Design review of a minibinder against a NifU N-terminal domain protein

The target was the NIF system FeS cluster assembly NifU N-terminal domain-containing protein from Campylobacterota.

Target sequence: MTMDAQVIEHMMNPKNYGSLPGTNAEGMGKNPENGEKVAIYMRVETDEEEPYIGDIKFQAIGCTTTVVAGSMLTEEAKGLNLNGAYNLVDATMKLLEKLPAEDAACSEMVALAIKAAVDTYVKRQEDPSYPVITYQVANSCVPKEENKEEGK

Starting binder sequence: HKPSSSEDLEEKKAKARELLKLFRVVVIIRLIIFELRAEENSGNEDEVRRLERRFYRWVKDFFDDFERMLEEIGYTEEILEEARRWLESILN

Predicted starting complex, target first:
Amino acid sequence: MTMDAQVIEHMMNPKNYGSLPGTNAEGMGKNPENGEKVAIYMRVETDEEEPYIGDIKFQAIGCTTTVVAGSMLTEEAKGLNLNGAYNLVDATMKLLEKLPAEDAACSEMVALAIKAAVDTYVKRQEDPSYPVITYQVANSCVPKEENKEEGK
Amino acid sequence: HKPSSSEDLEEKKAKARELLKLFRVVVIIRLIIFELRAEENSGNEDEVRRLERRFYRWVKDFFDDFERMLEEIGYTEEILEEARRWLESILN
């Protein structure tokens, strides 16, 4: 019963939209074909020596579907430990195969941005100056020089 | 009478197509959540069945909401059938 109301709320009043001051984990997912992007801002906290996502926000340049995906996935990510966050990303990427490729890019950007934020946090534990990681969606990668075996 | 039916129809089709995209993404994200929760509870068959019943009930209710939203847009037939076939393909 309440589950349906929460889903409608994501459609009408997205959760976690905006920026978050005092972050220690940030990441970005980009779709280079159309200029769309998602930024993730996280505060990783520690409970009894285990890091977890204490708070998370996102901003997006994209369609309504991107904002809804951001709302739902960031809300699910909140409170997860880092392994849980990676599992969420992995499950998302696997199940996006059930969408038409053109529809999958919006959710892929969000998942990659979350992954980038967690990866940035992990890198910054060894190198506090490590730059914010950006990942590009696979479906947006034009089959040109930058996402195929060229790499150059 | 307003005879802009051809442009009006194409606008309605575009809105309905965007709604279908949203419908599919939301269903997939809810499926992701269900599968993660079911795996977390894989040793508790009763809880997995409860999660599954809630998910399928949610899908039915959400599909009814989707149909109502298409009716408000004024373009339903092809889009609604496409959504039904897609649901069957991913939940079967």
């Amino acid at each position: 019963m309440t589950m349906d109301a929460q889903v409608i709320e994501h459609m009408m009043n997205p959760k976690n939209y905006g920026s978050l001051p005092g972050t220690n984990a940030e990441g970005m997912g980009k779709n280079p074909e159309n200029g769309e992007k998602v930024a993730i801002y996280m505060r990783v906290e520690t409970d009894e020596e285990e890091p977890y996502i204490g708070d998370i926000k996102f901003q997006a340049i994209g369609c309504t579907t991107t904002v809804v995906a951001g709302s739902m996935l960031t809300e699910e990510a909140k409170g997860l430990n880092l392994n849980g966050a990676y599992n969420l990303v992995d499950a998302t990427m696997k199940l996006l195969e059930k969408l038409p490729a053109e529809d999958a890019a919006c959710s892929e950007m969000v998942a990659l941005a979350i992954k980038a934020a967690v990866d940035t946090y992990v890198k910054r534990q060894e190198d506090p100056s490590y730059p914010v990681i950006t990942y590009q969606v696979a479906n947006s990668c034009v089959p040109k020089e930058e996402n195929k075996e060229e790499g150059k | 009478h307003k005879p802009s039916s051809s442009e009006d129809l194409e606008e309605k089709k575009a809105k309905a197509r965007e709604l279908l995209k949203l419908f599919r993404v939301v269903v997939i994200i809810r499926l992701i959540i269900f599968e993660l929760r079911a795996e977390e509870n894989s040793g508790n068959e009763d809880e997995v069945r409860r999660l599954e019943r809630r998910f399928y009930r949610w899908v039915k209710d959400f599909f009814d909401d989707f149909e109502r939203m298409l009716e408000e847009i004024g373009y339903t037939e092809e889009i609604l059938e496409e959504a039904r076939r897609w649901l069957e393909s991913i939940l079967n």

All structures and binding effects described here were computed, and none was measured.

The first mutant was I33F/L36E/R68D. In the starting binder, I33 and L36 of helix 1 lay against the target's E76 and L88/A91, respectively, while R68 of helix 2 had no lasting contact. This variant was predicted to bind far worse and gave no reliable complex. A carboxylate facing leucine and alanine was a likely liability, though the mutations were not tested separately.

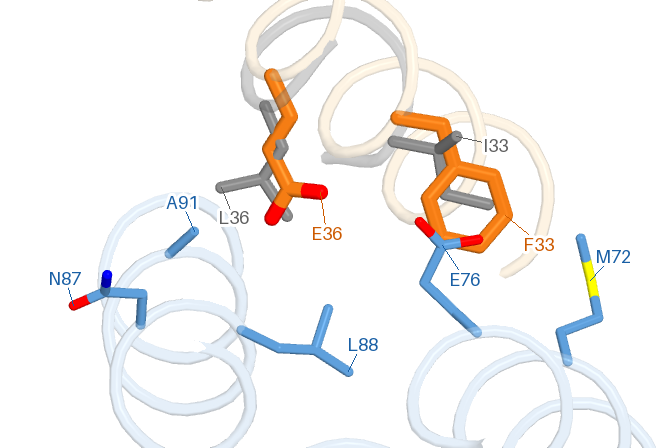
L36E and I33F near the target's E76, L88 and A91, with old side chains gray, new ones orange and target residues blue. Here and below, any dashes link polar atoms that lie close in one sampled model; a bond that most other predictions lack is treated as absent in the text.

V26A/E35V/M69F was also made from the starting design. Binder V26 touched the target's M72 and E35 touched its L95, while M69 in helix 2 had no steady partner. The mutant plausibly bound worse, according to the prediction. A26 contacted the target's V7 instead of M72, V35 only grazed L95, and F69 reached I8. The new contacts may not have repaid the packing lost by shortening two side chains.

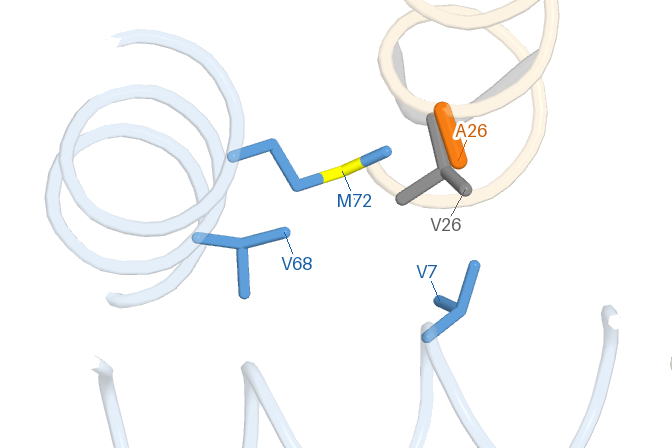
V26A with the target's V7, V68 and M72.

K21F/L22I/R24N changed the early part of helix 1. K21 had rested on the target's T65 and D103, L22 on M11 and V68, and R24 on P100, with a salt bridge to D103. With these mutations applied, predicted binding fell sharply, and the binder could not be placed with confidence. Removing both positive charges beside the target's aspartate was one possible cause.

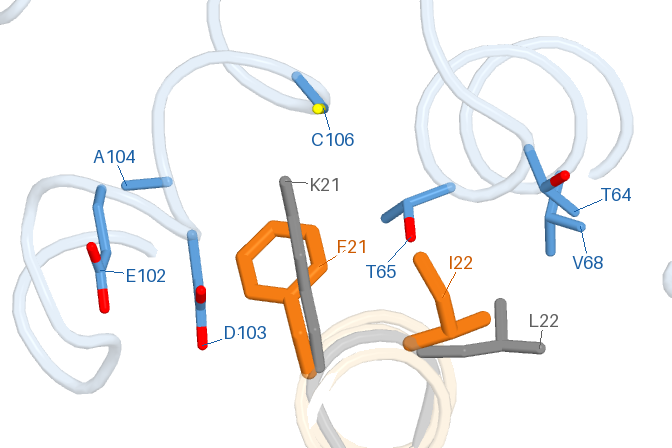
L22I and K21F, laid onto the earlier design's pose, near the target's T65, V68 and D103.

R30Y/M69R/S89R touched all three helices, though only R30 had a steady partner, the target's M72. When it was modeled, the complex was stabilized. Y30 kept M72 and added the target's M3 and V7, while R69 brushed I8 and R89 brushed P100 and D103. An aromatic ring probably suited this greasy patch better than arginine, although the credit could not be divided. This mutant became the current lead.

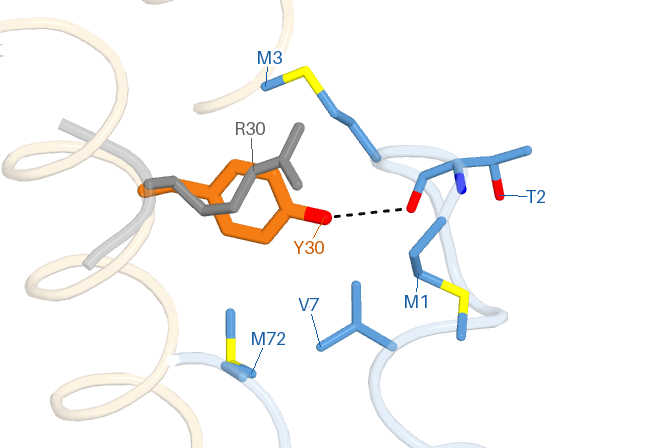
R30Y with the target's M3, V7 and M72.

In I33R/E67R/E78G, I33 had leaned on the target's E76, and the binder's two glutamates, in helices 2 and 3, had no regular contacts. The variant was predicted to bind far worse than the current lead. R33 formed a salt bridge with the target's E76, and the other two positions stayed uninvolved, so the contacts did not explain the loss. Glycine may have loosened helix 3, or R33 may have repelled the binder's nearby R37.

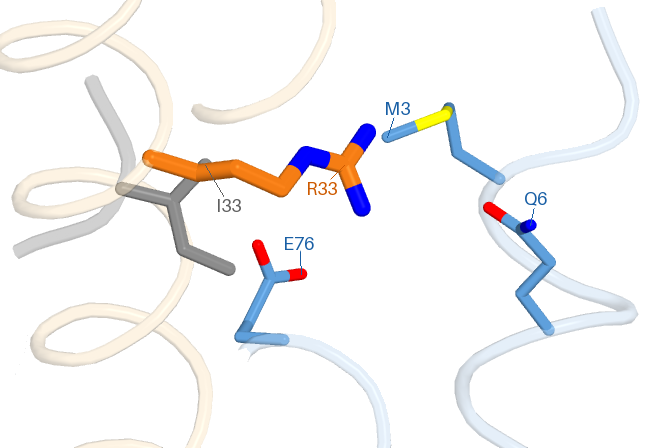
I33R with the target's M3, Q6 and E76.

R24K/L31A/E35L altered R24, which paired with the target's D103, and L31 and E35, which met its L95 firmly and lightly, respectively. The model suggested weaker binding. K24 preserved the salt bridge, but A31 and L35 only skimmed the target's L95, and binder W86 stopped packing against D103. Alanine was probably too short to cover the leucine.

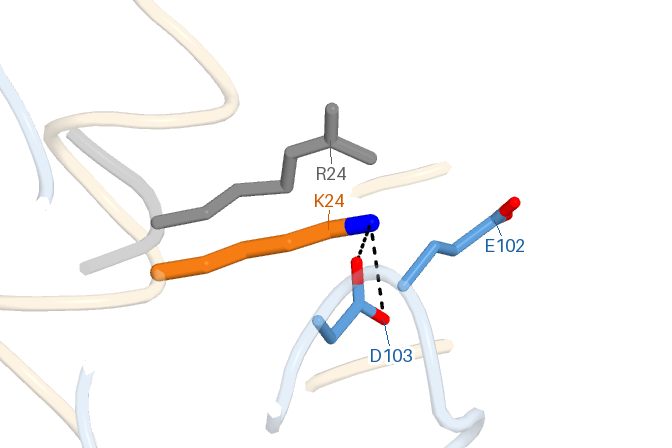
R24K with the target's E102 and D103.

L22Y/R37M/W86F came next. L22 sat among the target's M11, T64, T65 and V68, R37 paired with E76, and W86 in helix 3 hydrogen-bonded to D103. Expected binding dropped steeply, with no dependable pose. Tyrosine may have crowded the leucine's site, and methionine could not keep the salt bridge, but neither effect was isolated.

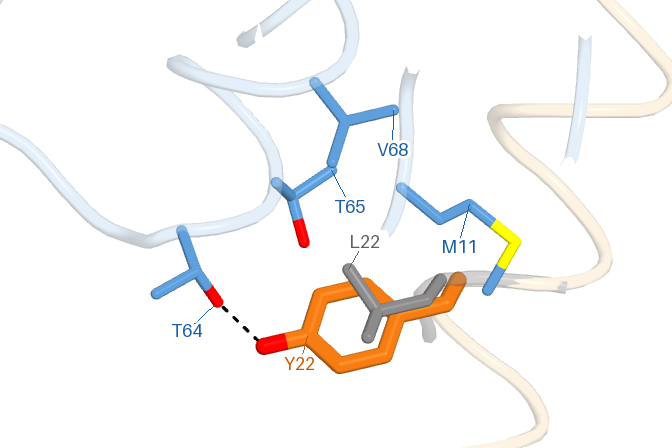
L22Y with the target's M11, T64, T65 and V68.

Y30R/L31M/L36M restored arginine where Y30 covered the target's M3, V7 and M72, and replaced the leucines facing its L95 and L88/A91. The modeled complex was strongly destabilized and had no trustworthy arrangement. Since the starting design had docked with R30, that reversion alone seemed an incomplete explanation. Flexible methionines may also have fitted less well than the leucines.

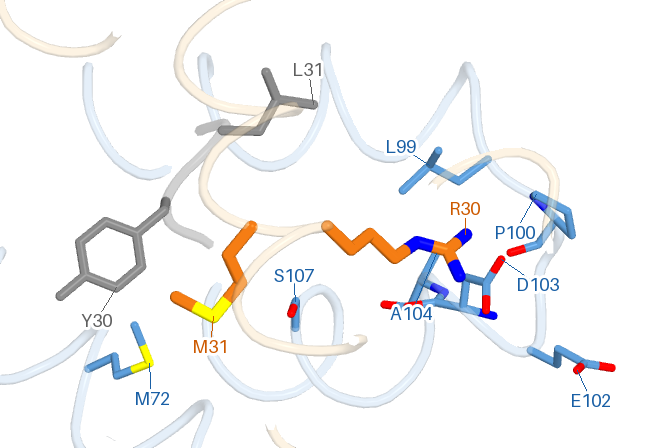
Y30R and L31M, laid onto the earlier design's pose, with the target's M72, L99, P100 and D103.

V26Y/W58Y/R69L addressed residues facing the target's N-terminal helix. V26 touched the target's V7 and M72, W58 in helix 2 lay on M3, and R69 grazed I8. This variant was computed to bind much worse. Y26 traded V7 for the target's H10 and V68, Y58 left M3 to hydrogen-bond with Q6, and L69 met D4. The new contacts were more polar and perhaps poor substitutes for the hydrophobic ones.

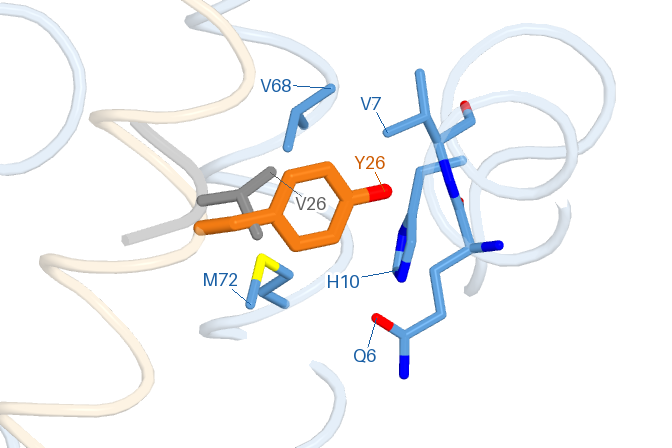
V26Y with the target's V7, H10, V68 and M72.

R24K/I32V/V59L was conservative throughout. R24 paired with the target's D103, I32 rested on T92 and L95, and V59 in helix 2 had no stable contact. By the prediction, the mutant plausibly bound better. K24 kept the salt bridge, V32 also touched the target's A91, and binder I28 exchanged D103 for L96. The smaller valine may have let helix 1 settle more closely, though L59 could have helped within the fold. R24K had also appeared in a weaker mutant, so its own effect remained unclear. All three mutations entered the current lead.

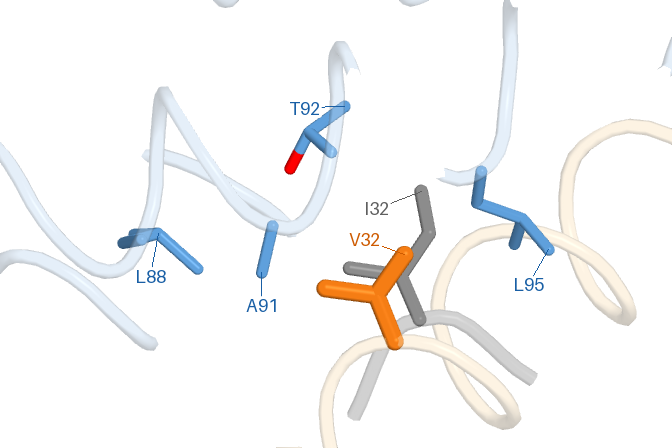
I32V with the target's L88, A91, T92 and L95.

In L19F/L31Y/R54G, L19 of helix 1 had no steady partner, L31 lay on the target's L95, and R54 of helix 2 brushed its M3. Predicted binding stayed about flat. F19 reached the target's M11, Y31 retained L95, and G54 lost its light contact. Position 31 apparently had room for a ring, though gains and losses could have canceled. The current lead was kept.

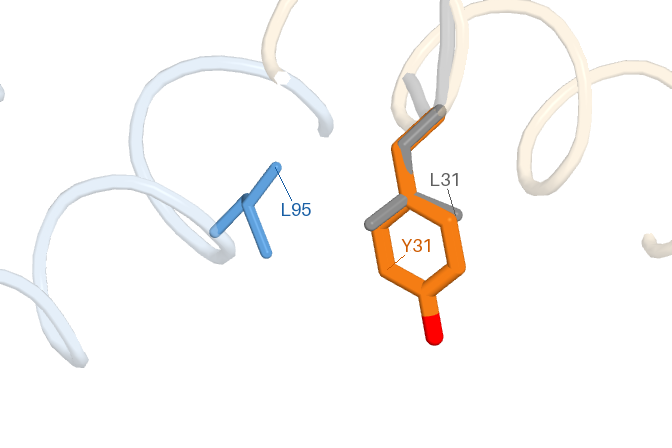
L31Y with the target's L95.

V25Y/I28Y/W86F changed V25, which faced the target's T65 and A69, I28, which faced L96 and L99, and W86, which touched L99 and hydrogen-bonded to D103. In the model, the complex was severely destabilized, and no convincing pose emerged. Two tyrosines in the middle of the binding face probably needed more room than the target offered.

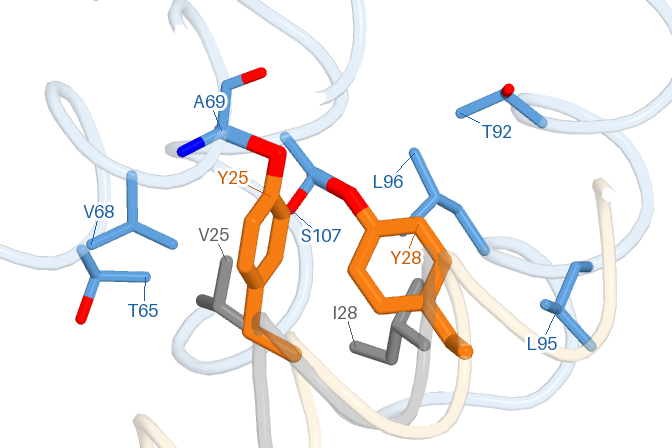
I28Y and V25Y with the target's T65, A69, L95 and L96.

K21R/N44D/W86F combined the same change at W86 with mutations at K21, which grazed the target's T65, and N44, a loop residue without steady contacts. The variant was predicted to bind better and became the current lead. R21 and D44 behaved like their predecessors, while F86 kept the target's L99 and gave up the hydrogen bond to D103. Binder R89 now packed against K98 and L99, and Y30 hydrogen-bonded to Q6. The smaller ring may have let helix 3 reseat. W86F was evidently tolerable, which pointed to its companion mutations in the earlier losses.

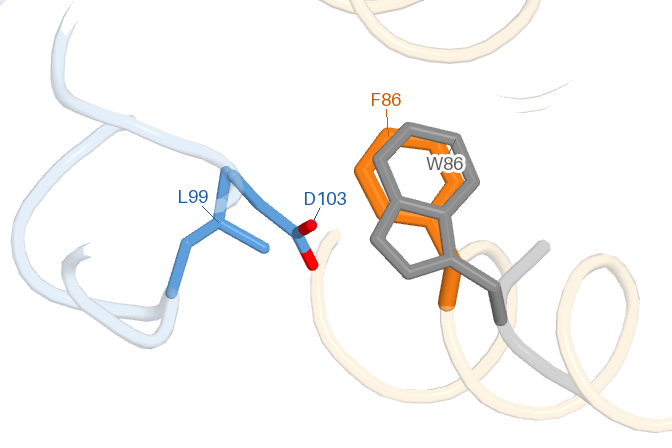
W86F with the target's L99 and D103.

I33T/E35L/F62P replaced I33, beside the target's E76, E35, at the edge of L95, and F62 of helix 2, on M3 and V7. Modeling suggested much weaker binding. T33 still touched the target's E76, but binder R37 lost its salt bridge there, L35 had no steady contact, and P62 kept only M3. Proline likely disturbed helix 2 as well as removing an aromatic surface.

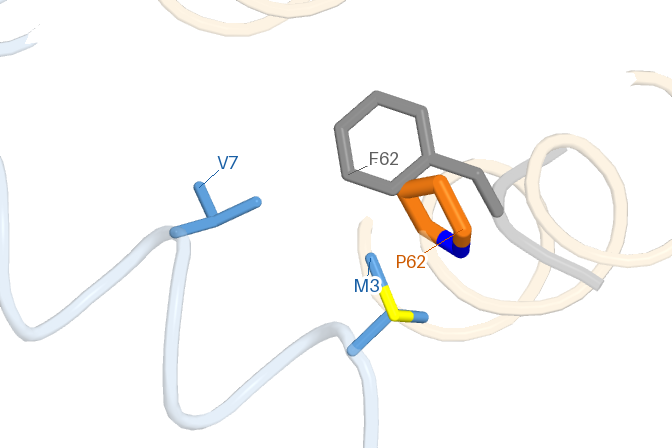
F62P with the target's M3 and V7.

R21H/W58V/F86L shrank R21, which skimmed the target's T65, and the rings of W58 and F86, which lay on its M3 and L99. Computed binding went down substantially. H21 made only glancing contacts, V58 touched the target's M3 and D4, and L86 hardly reached L99. Binder Y30 also lost Q6 and M72, and R89 lost L99. The large rings may have been holding their neighbors in position.

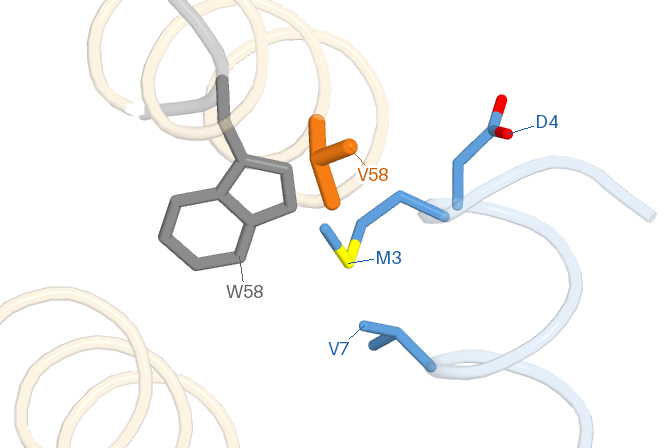
W58V with the target's M3, D4 and V7.

K24A/L36I/W58Y altered K24, salt-bridged to the target's D103, L36, against N87, L88 and A91, and W58, on M3. When modeled, the complex was greatly destabilized. A24 touched the target's L99 but lost the charge pair, I36 retained only L88, and Y58 made just faint contacts. Binder L22 and V25 also lost partners, suggesting that helix 1 had shifted as several anchors weakened together.

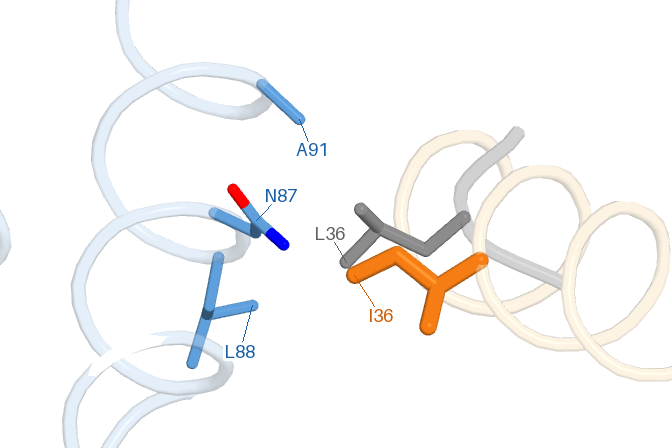
L36I with the target's N87, L88 and A91.

K24A/Y30E/R37Y changed K24 and R37, paired with the target's D103 and E76, and Y30, which touched M3 and M72 and hydrogen-bonded to Q6. The variant was predicted to bind worse. A24 again met the target's L99, E30 kept only M72, and Y37 hydrogen-bonded to E76. Binder R21 took over the salt bridge to D103, perhaps cushioning the loss, but glutamate was probably a poor cover for methionines.

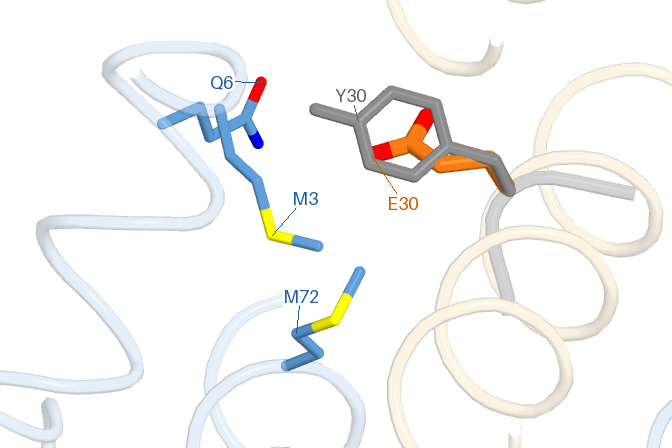
Y30E with the target's M3, Q6 and M72.

The best design overall carried K21R/R24K/R30Y/I32V/N44D/V59L/M69R/W86F/S89R. It had a confidently modeled interface and was predicted to bind far better than the starting design.

Final binder sequence: HKPSSSEDLEEKKAKARELLRLFKVVVIIYLVIFELRAEENSGDEDEVRRLERRFYRWLKDFFDDFERRLEEIGYTEEILEEARRFLERILN

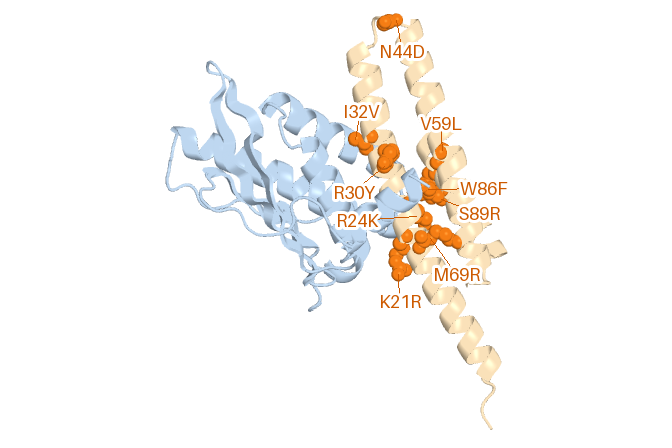
The final complex, with the target pale blue, the binder pale orange and side chains that differ from the start as orange spheres.

The predictions favored a compact aliphatic face on binder helix 1, although every mutation was tested in company. Binder L22, V25, V26 and I29 covered the target's V7, M11, T65, A69, M72 and L73, while I28, L31, V32 and L36 covered the stretch from its N87 to L99. Binder I29 was never varied. Positive side chains at binder positions 24 and 37 met the target's D103 and E76, with I33 also packing against E76.

Aromatic rings were favored around that core: binder Y30, W58 and F62 over the target's M3, Q6 and V7, and F86 on its L99, supported by binder R89 and I90. Binder D65 remained close to the target's D4, a like-charge contact that was never explored.

The predictions argued against tyrosine at binder positions 22, 25, 26 and 28, acids at 30 and 36, alanine at 26 and 31, smaller residues at 58, proline in helix 2, and removal of either salt bridge. Extra polar contacts did not reliably help, and the favored designs kept close hydrophobic packing between the two charge pairs.